# A nanobody against a DUF551 domain-containing protein

The target is a DUF551 domain-containing protein, and the sequence used here may represent a single domain of it.

Target sequence: MTTDNWIKVEEKLPNENETVWITNGKGWVALGCLAYVEDGYLWGISNGEIYPKDGKIMTEVDLEEELDVKFWHSVPDIPKILKQTTQDDNTR

The binder is a nanobody (VHH) of 120 residues, numbered sequentially rather than by an antibody convention.

Starting binder sequence: QVQLQESGGGLVQPGGSLRLSCAASGLPRRIVIESWYRQAPGKERELVATTNGVLRSDQYADSVKGRFTISRDNAKNTVSLQMNSLKPEDTAVYYCNLRNNFYDDEEDYWGQGTQVTVSS

The two are predicted to dock like this:
Amino acid sequence: MTTDNWIKVEEKLPNENETVWITNGKGWVALGCLAYVEDGYLWGISNGEIYPKDGKIMTEVDLEEELDVKFWHSVPDIPKILKQTTQDDNTR
Amino acid sequence: QVQLQESGGGLVQPGGSLRLSCAASGLPRRIVIESWYRQAPGKERELVATTNGVLRSDQYADSVKGRFTISRDNAKNTVSLQMNSLKPEDTAVYYCNLRNNFYDDEEDYWGQGTQVTVSS
Repeated sequence: MTTDNWIKVEEKLPNENETVWITNGKGWVALGCLAYVEDGYLWGISNGEIYPKDGKIMTEVDLEEELDVKFWHSVPDIPKILKQTTQDDNTR
Repeated sequence: QVQLQESGGGLVQPGGSLRLSCAASGLPRRIVIESWYRQAPGKERELVATTNGVLRSDQYADSVKGRFTISRDNAKNTVSLQMNSLKPEDTAVYYCNLRNNFYDDEEDYWGQGTQVTVSS
């Protein structure tokens, strides 16, 4: 509880396409993101393809029309060793 | 430059209808929470209706439930308030409010207001 720091989606939202932990508060936890598609927002759940990009952890997601996300939590930035390599090499 | 343009206000008899619209341009990101507020002379501004695009919920003040309907058109980037069965107590300036509650970027935009007067 005191070290939880999970955020209610009704109070604050993660940024669009930001990789975050998500949960319904009841029985599952996953990586995912909030995405905007044709005519609205949907939550996406990670399909397991996770990679570093622009100093952040990114994940590919499957969009879910009825995913019951109640809480989210930030993920760490990419590991420091990857930031150093990316900055010095400046390659993909 | 963000611009909100409200329209649809006017003078109407009790029992009549009006449709307010709020069109937005120049928004730096998509809006999640869209609301209508009103302020009558000598009273505090009050929430009338709100819609949340992530929670997929609409909420109304008790005084307008069943008579007012908020709606959103994402393609036209507009939000509307259909007001039916209007009463003299609905007389007020109505304001459009667009807000984001993203963790690191909270934005709050207000229109200039449109007058609604319900009088016999």

The site combines an acidic target loop, running from Val9 through Leu13 to Glu18, with strand residues that include Leu34, Tyr36, Tyr41, Trp43 and Trp72. All structures and binding effects described here are computational predictions, not experimental measurements. Each mutant is compared with the template, the best design up to that point.

## D58T + Y103E

Binder Asp58, in CDR2, has no lasting contact with the target. Tyr103, in CDR3, lies against target Ile7 and Trp72 and shares a main-chain hydrogen bond with Leu13. With threonine and glutamate in their places, predicted affinity rises, and this mutant becomes the template.

Thr58 also stays clear of the target. Glu103 keeps the main-chain bond and rests against target Lys12, while the backbone of binder Asp104 gains a hydrogen bond to Asn15. The nearby lysine may favor an acid, although target Glu18 brings a like charge close. Neither substitution is tested alone, so the credit cannot be assigned.

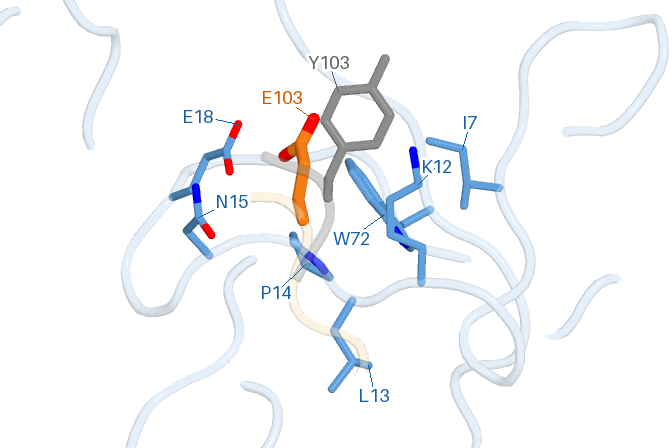
Y103E, with the old side chain in gray, the new one in orange and target residues, including Lys12, Leu13, Glu18 and Trp72, in blue. In every panel, a dashed line is a polar contact in that particular model; only those that persist from model to model count as bonds in the text.

## L55F

Leu55, in the binder's CDR2, sits against target Val9 and Glu10. Replacing it with phenylalanine brings a large predicted loss.

Phe55 retains both contacts and also reaches target Lys70, so touching more of the target is no guarantee of improvement. The rigid ring may fit this spot less well than leucine does.

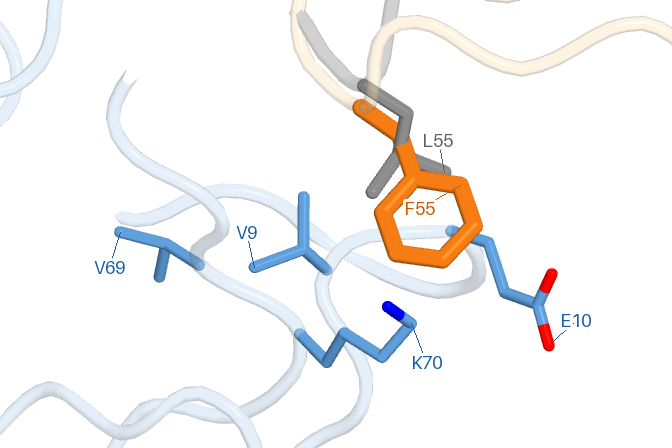
L55F beside target Val9, Glu10, Val69 and Lys70.

## V32Y + D104G

Binder Val32, in CDR1, touches target Leu13 and Tyr41. Asp104, in CDR3, lies against Asn15 and bonds to it through the backbone. The mutant carrying tyrosine and glycine here is far inferior by the score.

Tyr32 keeps the same partners, but binder Val54 loses target Trp43 and binder Asn101 no longer nestles against Leu13, suggesting that the larger ring displaces its neighbors. Gly104 leaves Asn15, which bonds instead to binder Arg29 and the Glu103 backbone. Either substitution could contribute.

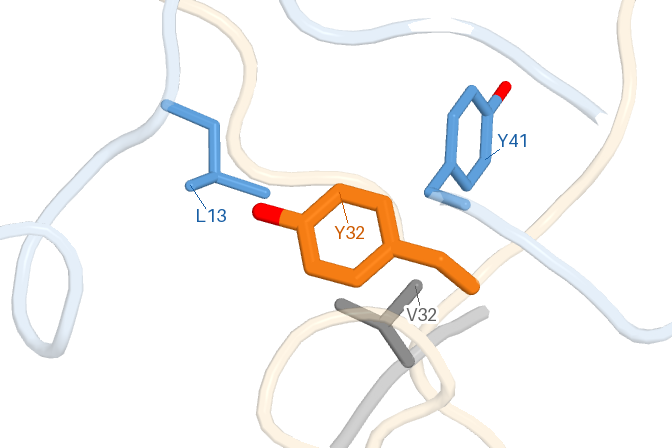
V32Y with target Leu13 and Tyr41.

## R30H

In the current template, Arg30 of the binder's CDR1 only grazes target Tyr41. Histidine here leaves predicted affinity essentially unchanged, and the template is kept.

His30 lies against target Tyr36 and Tyr41, and its backbone hydrogen-bonds to Tyr41. These added contacts bring no evident benefit.

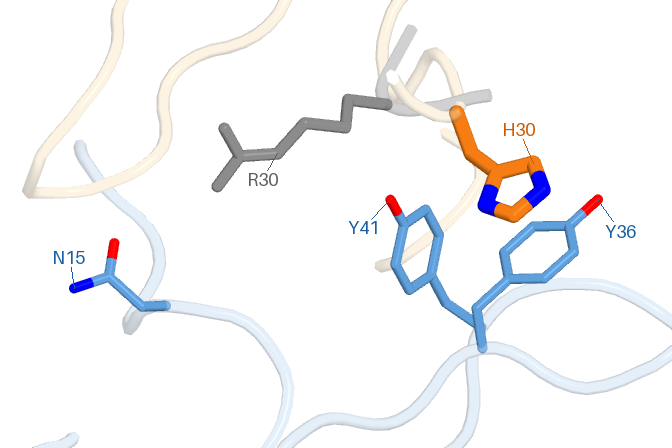
R30H near target Asn15, Tyr36 and Tyr41.

## G53A

Gly53, in the binder's CDR2, makes no persistent target contact. The predicted effect of alanine is positive, and G53A joins D58T and Y103E in the template.

The added methyl group meets target Tyr41, and binder Arg30 recovers a salt bridge to Glu16 that is present in the starting design. Alanine probably fills a small space beside the ring, and it may also steady CDR2 by restricting the backbone.

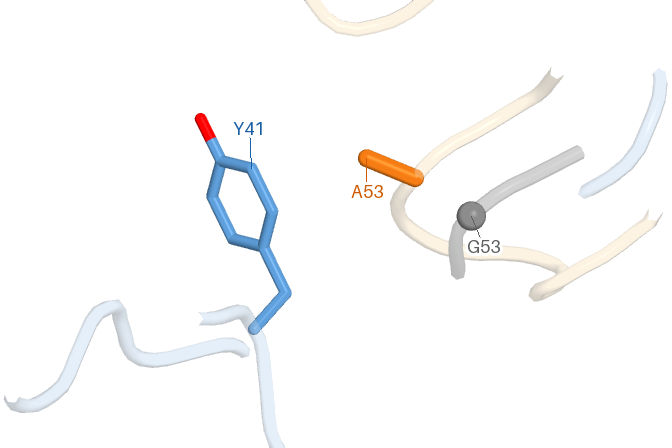
G53A next to target Tyr41.

## D105T

Binder Asp105 belongs to CDR3 but does not engage the target. The predicted effect of threonine is neutral, and the substitution is not adopted.

Thr105 is equally detached, which probably explains why removing the charge matters so little.

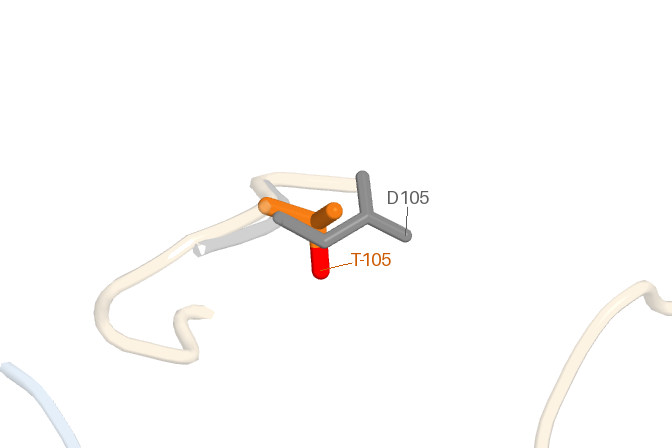
D105T, with no target residue close enough to be drawn.

## L55I + F102P

Binder Leu55 contacts target Val9 and Glu10, while Phe102, in CDR3, spans Leu13, Glu16 and Tyr41. With isoleucine and proline, respectively, predicted affinity falls sharply.

Ile55 keeps the leucine's partners, but Pro102 moves to the target stretch from Glu10 to Leu13. Binder Asn101 and Glu103 lose their main-chain pairing with Leu13. Asn101 trades its bond to Glu11 for a different one to the Leu13 backbone, while Glu103 pairs with Glu11 and forms a salt bridge with Lys12. Proline's constrained backbone plausibly pushes CDR3 out of register, though L55I may share the cost.

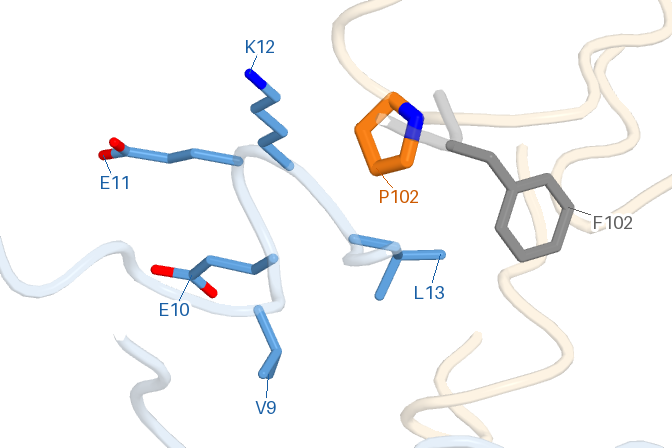
F102P with target Val9 through Leu13, the old binder laid onto the new pose.

## R29K

Arg29, in the binder's CDR1, brushes target Glu16. The lysine mutant is about level with the template by the score and is not carried forward.

Lys29 has no lasting target contact, suggesting that the arginine's marginal one contributes little.

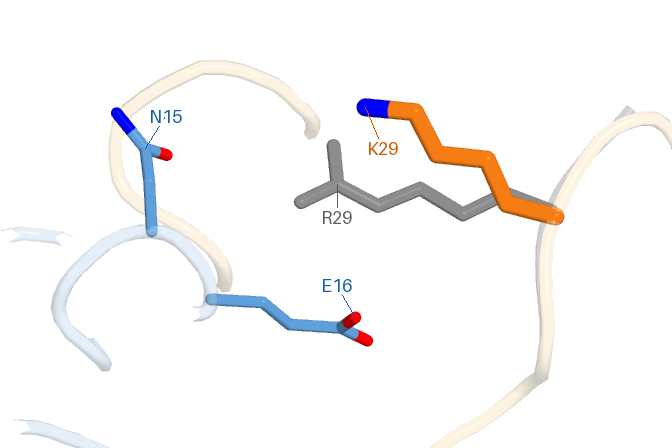
R29K near target Asn15 and Glu16.

## F102Y

Tyrosine adds a hydroxyl to binder Phe102, whose ring touches target Leu13, Glu16 and Tyr41. The result is a predicted loss.

Tyr102 still lies against Leu13 and Glu16 and hydrogen-bonds to Glu16 and Tyr41, but its nonpolar contact with Tyr41 is gone. The new bonds apparently fail to repay that loss and the cost of taking a hydroxyl out of water.

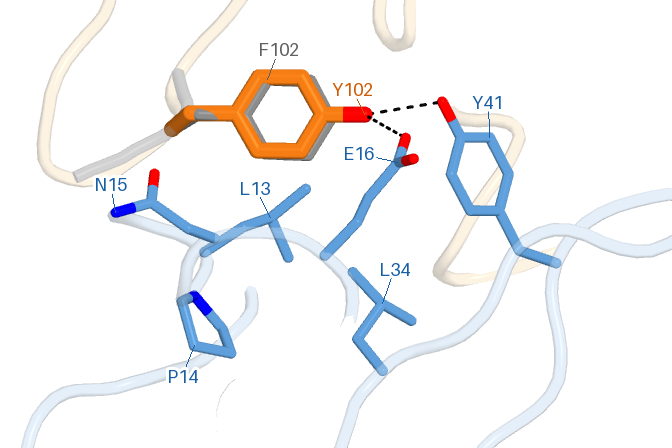
F102Y among target Leu13, Glu16, Leu34 and Tyr41.

## L55F with Ala53 present

Phenylalanine now replaces binder Leu55, the neighbor of target Val9 and Glu10, in the template that carries G53A. The predicted effect is strongly negative.

Phe55 touches Val9 and Glu10, this time without Lys70. The contacts alone do not explain the loss, but its appearance in both backgrounds suggests a poor fit for the ring.

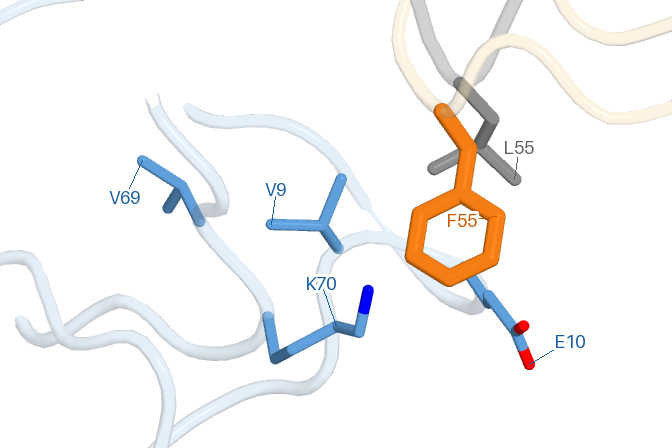
L55F in the Ala53 template, with target Val9, Glu10, Val69 and Lys70.

## R30E + F102Y

Binder Arg30 forms a salt bridge with target Glu16 and leans on Tyr36, while Phe102 touches Leu13, Glu16 and Tyr41. Glutamate and tyrosine at these positions make the mutant far inferior by the score.

Tyr102 makes the same contacts as in the single mutant. Glu30 stays against Tyr36 but puts a negative charge near Glu16. Since the predicted loss exceeds that of F102Y alone, exchanging attraction for repulsion probably adds to it.

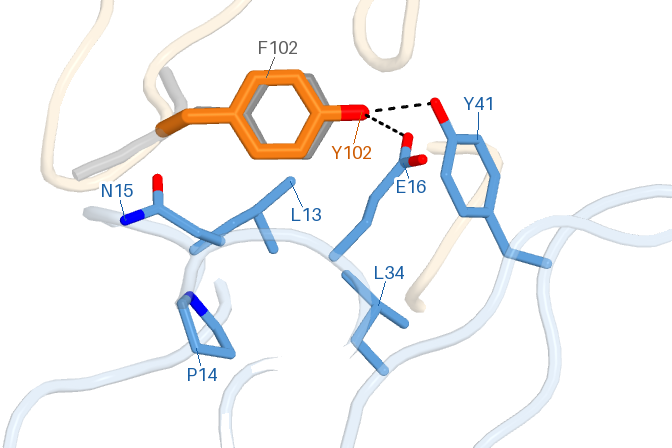
F102Y in the R30E + F102Y mutant, with target Leu13, Glu16, Leu34 and Tyr41.

## R30E + D104G

Here glutamate replaces binder Arg30, the partner of target Glu16 and Tyr36, and glycine replaces Asp104, the partner of Asn15. Predicted affinity falls.

Glu30 lacks the salt bridge, but it lies against Tyr36 and Tyr41 and hydrogen-bonds to both, reaching Tyr41 through its backbone. Gly104 gives up Asn15, which binder Phe102 and Glu103 take over, and Glu103 is no longer near target Glu18. These adjustments may cushion the loss, which cannot be divided between the substitutions.

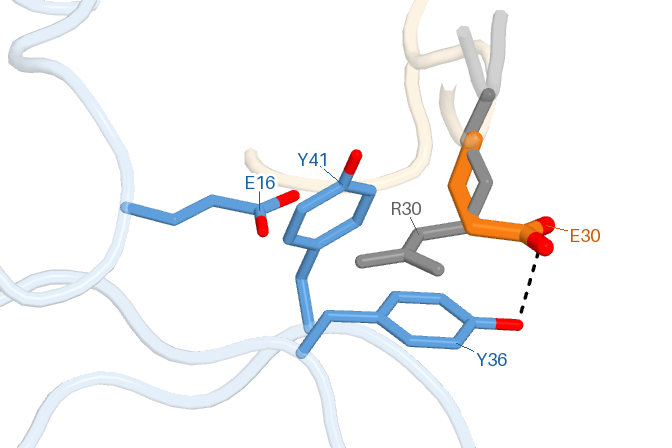
R30E with target Glu16, Tyr36 and Tyr41.

## L55K + F102Y

Lysine replaces binder Leu55, beside target Val9 and Glu10, and tyrosine replaces Phe102, beside Leu13, Glu16 and Tyr41. Together they produce a large predicted loss.

Lys55 finds no stable partner, despite the acidic Glu10. Tyr102 keeps only its Leu13 contact and a hydrogen bond to Tyr41, and binder Asp104 loses its backbone bond to Asn15. The mutant fares worse than F102Y alone, suggesting that charge cannot stand in for leucine's nonpolar contact.

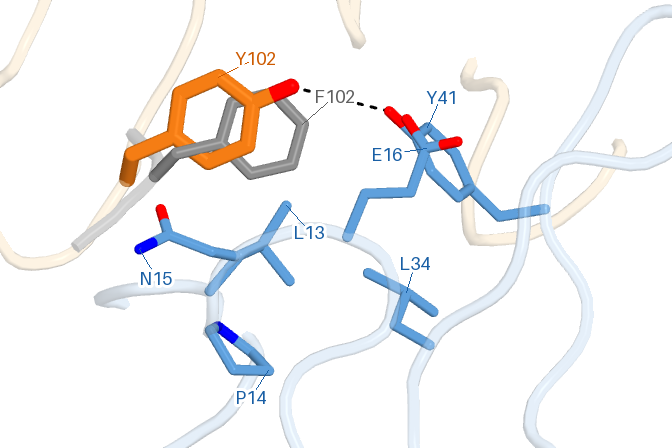
F102Y in the L55K + F102Y mutant, with target Leu13, Glu16, Leu34 and Tyr41.

## V32W + D104L

Binder Val32, against target Leu13 and Tyr41, becomes tryptophan, and Asp104, against Asn15, becomes leucine. The predicted effect is strongly negative.

The mutant cannot be placed reliably on the target, so its contacts are unknown. Crowding at position 32 would agree with the V32Y mutant, but both mutants also alter Asp104.

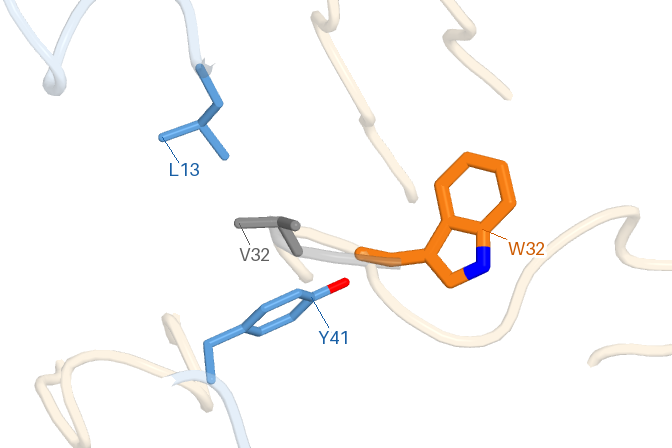
V32W with target Leu13 and Tyr41, the mutant laid onto the earlier design's pose.

## F102I

Isoleucine offers a branched aliphatic side chain in place of binder Phe102, which reaches target Leu13, Glu16 and Tyr41. This mutant is inferior by the score.

Ile102 touches only Leu13, and a new hydrogen bond from binder Asp104 to Asn15 does not compensate. As with tyrosine, the nonpolar contact with Tyr41 disappears, so the position seems to need both the reach and the apolar character of a phenyl ring.

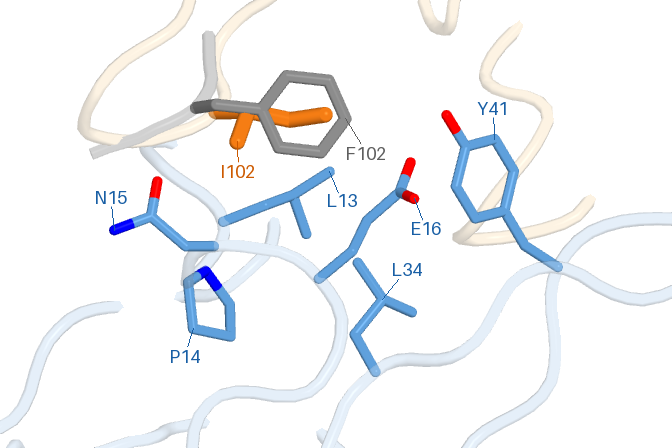
F102I among target Leu13, Glu16, Leu34 and Tyr41.

## N101W

Asn101, in the binder's CDR3, hydrogen-bonds to the backbone of target Glu11, rests against Lys12 and Leu13, and pairs with Leu13 main chain to main chain. With tryptophan here, predicted affinity falls steeply.

Trp101 preserves the main-chain pairing but lies against Glu10 and Glu11 and loses the bond to the Glu11 backbone. A small amide probably complements this exposed backbone in a way that a bulky indole cannot.

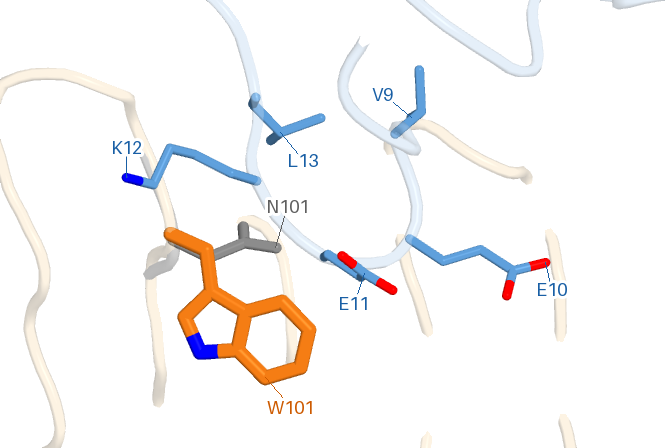
N101W along the target loop from Val9 to Leu13.

## V54M + R56N

In the binder's CDR2, Val54 sits among target Leu13, Leu34, Tyr41 and Trp43, and Arg56 hydrogen-bonds to the backbones of Tyr41 and Glu65. Methionine and asparagine in their places give a large predicted loss.

Met54 keeps the valine's partners, but the shorter Asn56 loses both bonds. Binder Phe102 gains contact with Leu34, while Ala53 parts from Tyr41 and Arg30 loses its salt bridge. The missing arginine and a shift caused by the longer methionine are both plausible causes.

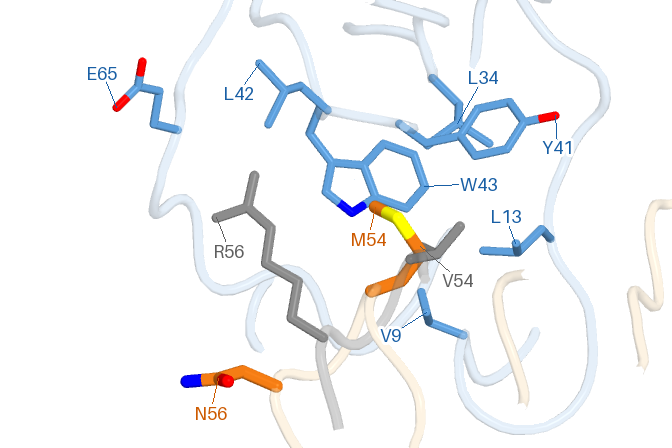
V54M and R56N with target Leu13, Leu34, Tyr41, Trp43 and Glu65.

## The resulting design

The best design overall carries G53A, D58T and Y103E. It is far superior to the starting nanobody by the score, and its interface is predicted with confidence. In this model, binder Glu103 keeps its main-chain bond to target Leu13, touches Trp72 and remains close to Glu18.

Final binder sequence: QVQLQESGGGLVQPGGSLRLSCAASGLPRRIVIESWYRQAPGKERELVATTNAVLRSTQYADSVKGRFTISRDNAKNTVSLQMNSLKPEDTAVYYCNLRNNFEDDEEDYWGQGTQVTVSS

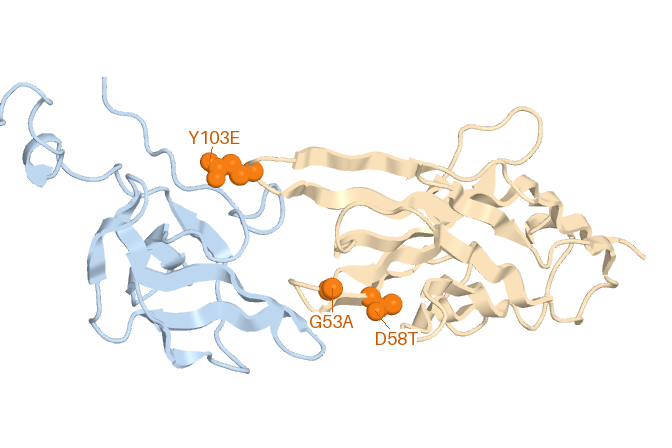
The whole final complex, with the target in pale blue, the binder in pale orange and the side chains that differ from the start as orange spheres.

## What this target asks of a binder

The predictions favor a close nonpolar fit around target Leu13 and Tyr41, supplied by binder Val32, Ala53, Val54 and Phe102, with Leu55 covering Val9 and Glu10. Single substitutions support alanine over glycine at 53, leucine over phenylalanine at 55, and phenylalanine over tyrosine or isoleucine at 102. The case for valine at 32 and 54 is weaker because it rests on double mutants.

Along the target loop, the models favor a small amide at binder position 101 and a CDR3 backbone that pairs with Leu13 through residues 101 and 103. Position 103 need not be aromatic. Asp104 against Asn15 and the long Arg56, reaching target backbone, appear worth keeping, though neither is tested alone. Arg30 suits the nearby Glu16, although histidine does as well in a template lacking that salt bridge. Positions 29 and 105 tolerate the substitutions tried.

The predictions argue against large rings at 55 and 101, and less directly against large rings at 32, lysine at 55, proline at 102 and an acid at 30. Throughout, they favor side chains that fit the available space over those that merely add contacts.